# Minibinder design against a Phytophthora protein

The target is a bacterial Pleckstrin homology domain-containing protein from Phytophthora.

Target sequence: MALIMLEGETVTTTRKLVERYEYKEDKIRHVKFESAGHVDRDCEIKFHIGSKGISIDIAKGEQTSAQGIYKVLELISRAQVANDRLWEVSTLGIKHASEALRLTENSDQTLAKQSDEATAWLYEAYKRTHPHCYRDVIQTAFSDLRLVDKMGQ

Starting binder: DDYYDDILAKLKKGRGFLFLEIDENKKITMAWIIAGNNPVPVDADDEDDPDAQKFIEKIHELVKDYL

All structures and binding outcomes here are computed predictions, not measurements.

## Variant 1

Is W32M+P39I+V42A+D45F likely to gain or lose affinity relative to the starting binder?

Result: Likely to gain. In binder strand 3, I39 keeps proline's contacts with target I58, E62 and S65, adds A66 and I69, and forms a backbone hydrogen bond to E62, plausibly using the NH that proline lacks. Binder M32 retains target I69 and V72 but loses F142, while binder A42 meets target R146 and F45 grazes it. No mutation can be credited alone. This becomes the template, the best design so far, on which variants are built and judged until it is replaced.

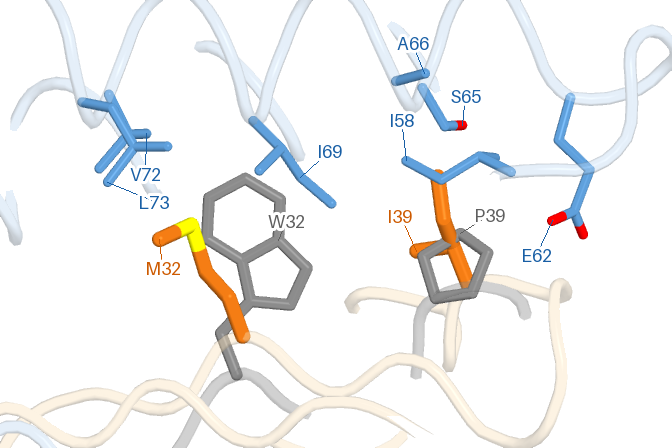
P39I and W32M, with old side chains gray and new ones orange, near target E62, S65, I69 and V72 in blue. Here and below, any dashes link polar atoms that lie close in one sampled model; the description keeps to bonds found in a majority of the models.

## Variant 2

What verdict would you give G16K+E21Y+N37Y+D46R for binding?

Result: Very unfavourable; predicted binding falls sharply. The variant cannot be placed reliably. In the template, binder E21 rests against target M1 and C133, and binder N37 hydrogen-bonds to target D42. Bulky tyrosines may disrupt these contacts, but the cause is not isolated.

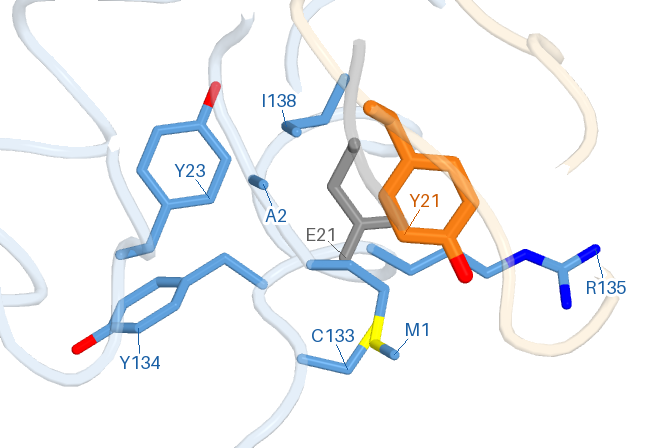
E21Y near target M1, Y23, C133 and Y134.

## Variant 3

True or false: K10L+N38D+V40S+H60K is predicted to bind less tightly than the template?

Result: True. Of these binder positions, only 38 reaches the target, and aspartate there may repel target E62. Binder I34 also loses target I56, and binder N37 and I39 lose target I58. New hydrogen bonds from binder E21 apparently do not compensate.

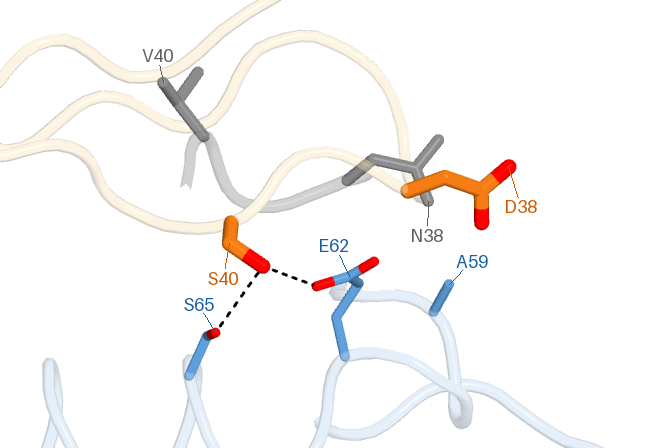
N38D and V40S near target A59, E62 and S65.

## Variant 4

With K13T+G16F+T29Y+N37K, is binding tightened or loosened?

Result: Loosened, by the look of the model. Binder K37 replaces a hydrogen bond to target D42 with a salt bridge, F16 lies against target L6 and K16, and Y29 against target R135. However, the binder shifts and its V63 leaves target I4, which may outweigh those gains.

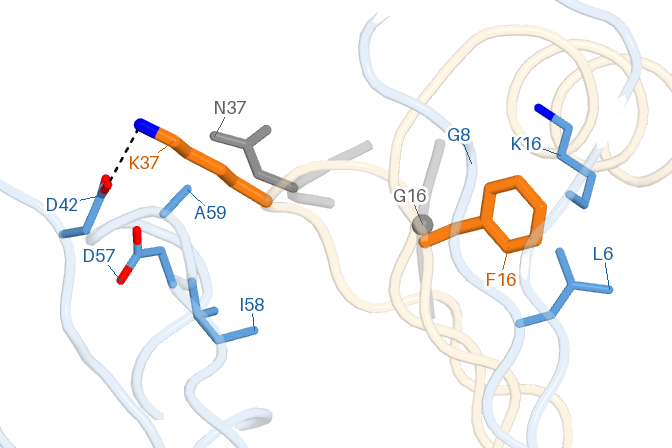
N37K and G16F near target L6, K16, D42 and A59.

## Variant 5

Is D51E likely to gain or lose affinity?

Result: Likely neither; predicted affinity holds. Neither acid makes lasting target contact from binder helix 2, and the charge is unchanged. Binder L20 loses target I4 without evident cost.

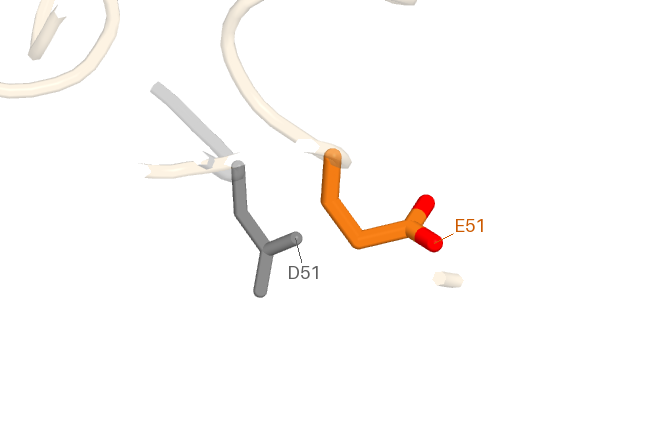
D51E, with no target residue close enough to draw.

## Variant 6

What is your verdict on L20F+N37Y+I39V+D46E?

Result: Unfavourable; predicted binding goes down. Binder Y37 lacks asparagine's hydrogen bond to target D42, and the smaller V39 gives up packing against target E62 and A66. Binder F20 gains a backbone hydrogen bond with target A2, but V63 loses target I4. Any of the losses could contribute.

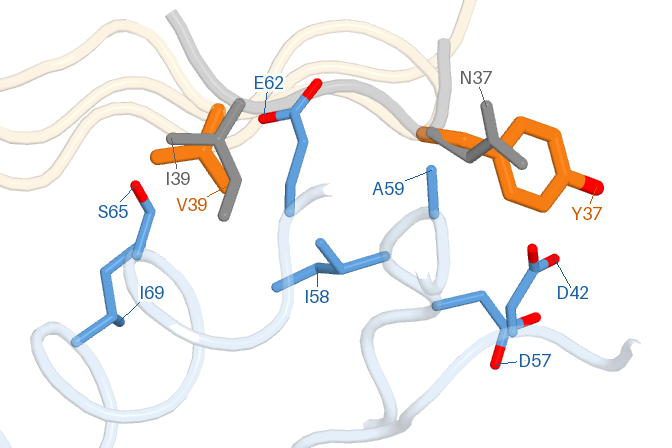
I39V and N37Y near target D42, A59, E62 and I69.

## Variant 7

True or false: L18Y+D23A+N37V+N38H is expected to bind less tightly than the template?

Result: True, and by a wide margin. No dependable arrangement emerges. Valine cannot reproduce binder N37's side-chain hydrogen bond to target D42, and tyrosine may fit poorly where binder L18 met target L6. Their effects cannot be separated here.

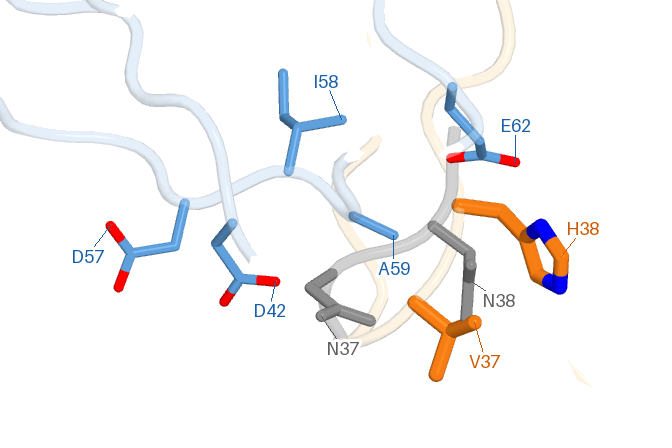
N37V and N38H, overlaid on the template's pose, near target D42, A59 and E62.

## Variant 8

Does L20F alone tighten or loosen binding?

Result: It loosens binding, according to the prediction. Binder F20 keeps leucine's contact with target I4 and adds a backbone hydrogen bond with target A2. As in variant 6, binder V63 loses target I4, suggesting that the ring crowds this patch.

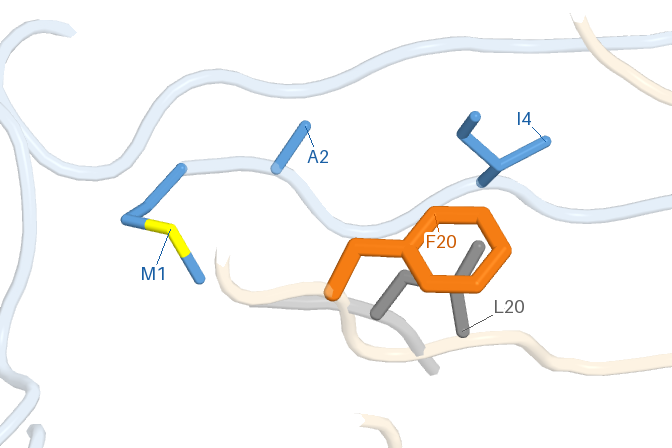
L20F near target M1, A2 and I4.

## Variant 9

Would you expect L18N to gain or lose affinity?

Result: It is expected to lose a great deal. Binder L18, in strand 1, sits against target L6, whereas the variant has no trustworthy placement. Polar asparagine probably removes useful hydrophobic packing and may destabilise the strand.

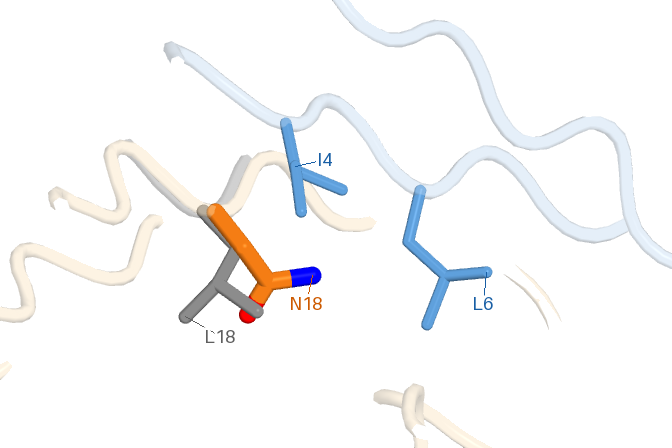
L18N near target I4 and L6.

## Variant 10

What verdict does L67D earn?

Result: Unfavourable; computed binding drops. The binder's terminal leucine only brushes target I4 and R20, while aspartate forms a salt bridge with R20. That gain does not explain the outcome, though an exposed ion pair may be worth less than the leucine it replaces.

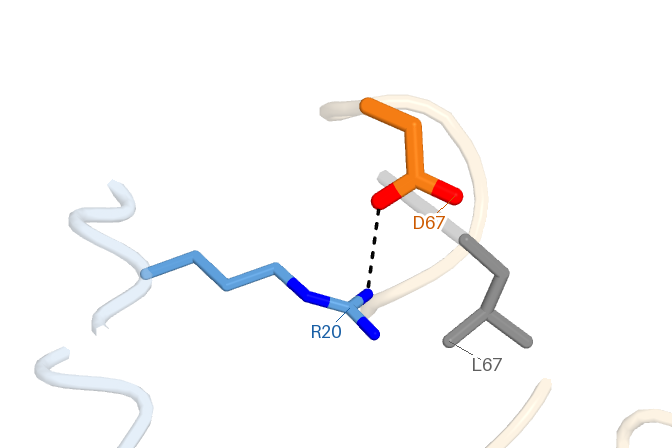
L67D near target R20, with the old binder overlaid on the new pose.

## Variant 11

True or false: K12Y binds less tightly than the template in the model?

Result: True, modelled binding is weaker. Binder K12, in helix 1, skims target K16, while Y12 hydrogen-bonds to it through the backbone. Binder L20 gains a backbone bond with target M1, and binder L62 reaches target L6. These additions leave the decline unexplained.

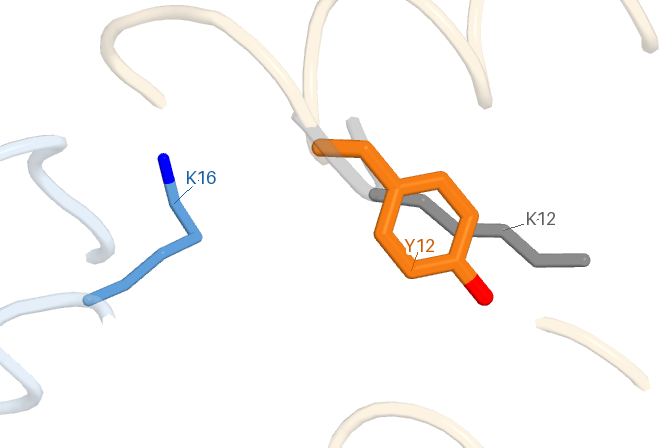
K12Y near target K16.

## Variant 12

With L20I, is binding tightened or loosened?

Result: Seemingly neither, as predicted here. Binder I20 trades packing against target I4 for a backbone hydrogen bond with target A2. Binder E21 gains a bond to target R135, while M32 loses target I69. Position 20 appears to tolerate a leucine-sized side chain better than phenylalanine.

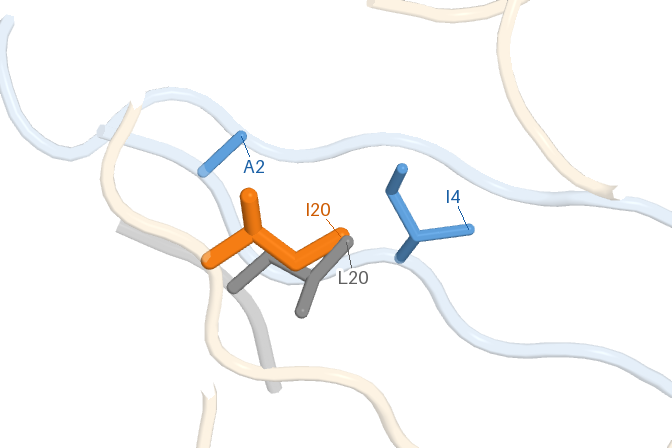
L20I near target A2 and I4.

## Variant 13

Is G16R+F17L+E24R+N38Q likely to gain or lose affinity?

Result: Likely to lose heavily; the prediction settles on no reliable complex. Binder F17 had the only substantial contacts among these positions, with target M5, I54 and I56. Leucine may underfill that hydrophobic site, or losing G16 may strain the binder's loop.

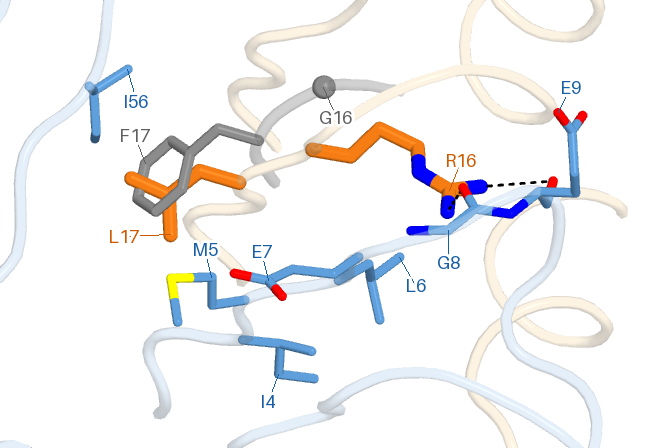
F17L and G16R near target M5, L6, E7 and I56.

## Variant 14

What verdict would you give P41T?

Result: Very favourable; predicted binding rises sharply. Binder P41, in strand 3, has no lasting target contact, but T41 nestles against target I69 and F142. The binder repositions: its F17 exchanges target M5 for I4 and L6, and its L18 leaves target L6 to pair backbones with M5. Threonine suits a strand better than proline, which may enable this fit. This variant becomes the template.

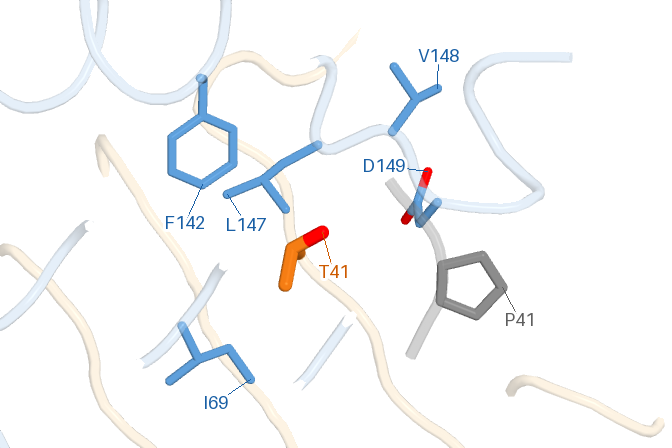
P41T near target I69 and F142, with the old binder overlaid on the new pose.

## Variant 15

True or false: L18V is predicted to bind less tightly than the new template?

Result: True, much less tightly. Binder L18 packs and pairs backbones with target M5, whereas V18 pairs with target I4. The binder moves, and its F17 loses target I4, L6 and F47. Hydrophobicity alone seems insufficient; leucine's shape may keep the strands aligned.

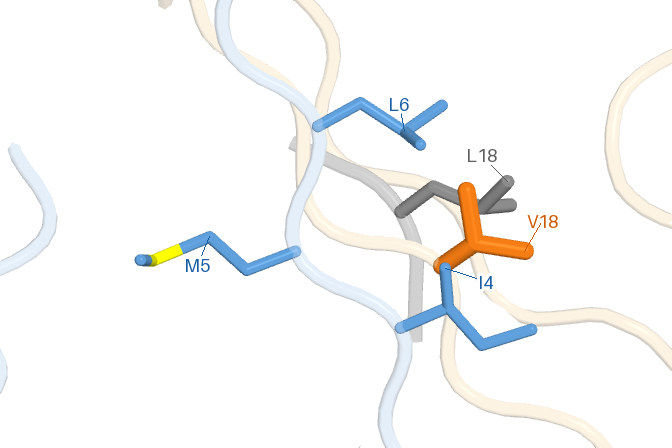
L18V near target I4, M5 and L6.

## Variant 16

Does D23K+E24K+F55L+E57K tighten or loosen binding?

Result: It loosens predicted binding greatly. The lysines at binder positions 23 and 24 lose contact with target H132, and L55 misses target M151, which phenylalanine reached. The pose changes, again pulling binder F17 from target I4, L6 and F47. Charge reversal, the lost ring or both may be responsible.

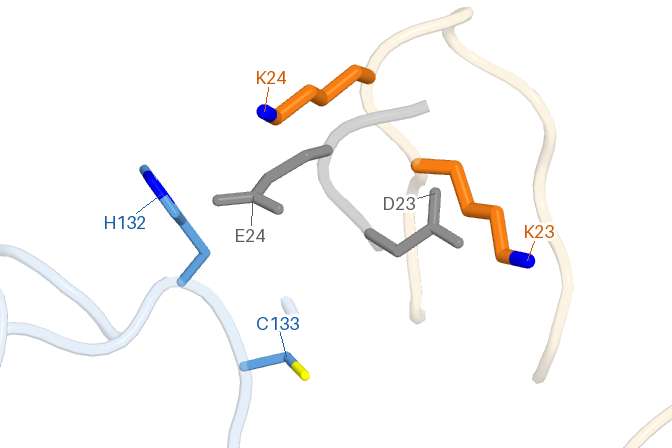
D23K and E24K near target H132 and C133.

## Variant 17

Would you expect Y3K+E21K+A31G+L67I to gain or lose affinity?

Result: A large loss is expected. Binder E21 hydrogen-bonds to target Y23 and the Y134 backbone; K21 forfeits those bonds and brings positive charge near target R135. Binder K3 loses tyrosine's contact with target K150, and binder F17 is dislodged as the pose moves. Repulsion is plausible, though G31 could also weaken binder strand 2.

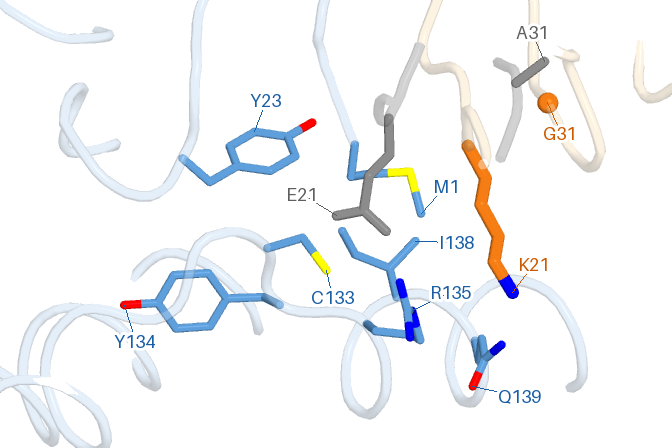
E21K and A31G near target Y23, Y134, R135 and I138.

## Variant 18

What is your verdict on R15K?

Result: Neutral; predicted binding is about flat. Binder R15 lies against target E7, and K15 keeps the positive charge and forms a salt bridge there. Another appears between binder D46 and target R146, without clear benefit. The template stays.

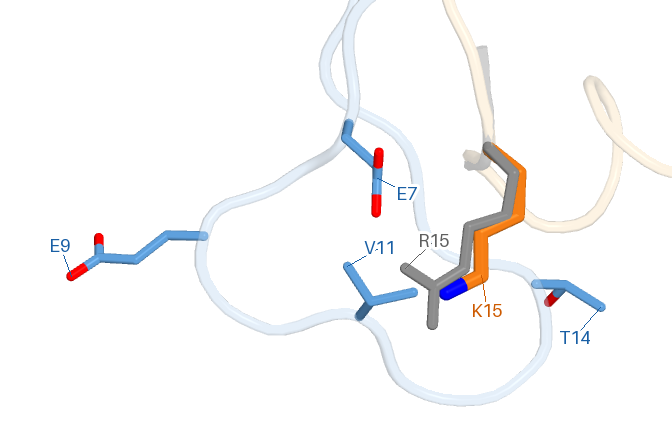
R15K near target E7 and E9.

## What does this target want from a binder?

The best design is variant 14, carrying W32M+P39I+P41T+V42A+D45F. It is predicted to bind far better than the start, with a confidently modelled interface.

Final binder: DDYYDDILAKLKKGRGFLFLEIDENKKITMAMIIAGNNIVTADAFDEDDPDAQKFIEKIHELVKDYL

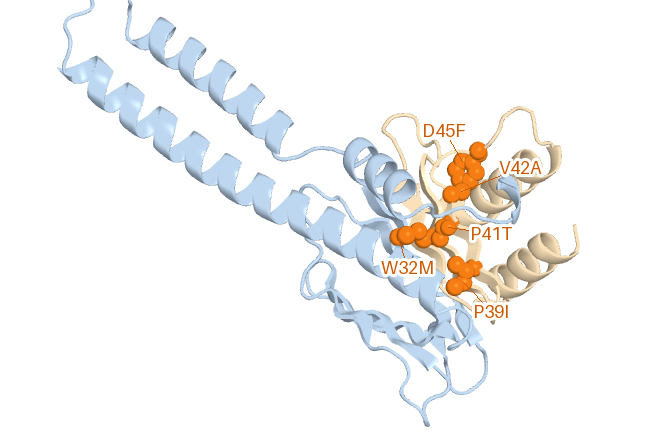
The final complex, with the target pale blue, the binder pale orange and side chains that differ from the start as orange spheres.

The predictions favour a binder whose strand 1 pairs backbones with the target's N-terminal strand. Binder F17 and F19 supply aromatic packing, the former against target I4, L6, F47 and I56. Leucine is preferred at binder position 18, while leucine or isoleucine serves at 20 in the earlier pose. Binder E21 supplies hydrogen bonds to target Y23 and Y134.

They also favour strand-friendly residues over proline in binder strand 3, most clearly T41 against target I69 and F142, with I39 part of a beneficial group. Hydrophobic binder residues M30, M32 and I34 cover the surface around target I69, V72 and F142, and the binder's aromatic Y3, Y4 and F55 meet target K150 and M151.

The predictions discourage asparagine or valine at binder position 18, phenylalanine at 20, tyrosine at 12 and aspartate at 67. Less certainly, because the mutations come in groups, they discourage replacing binder F17 or N37, or putting lysine at 21, 23 and 24. Extra salt bridges bring no evident gain; preserving strand alignment and hydrophobic fit appears to matter more.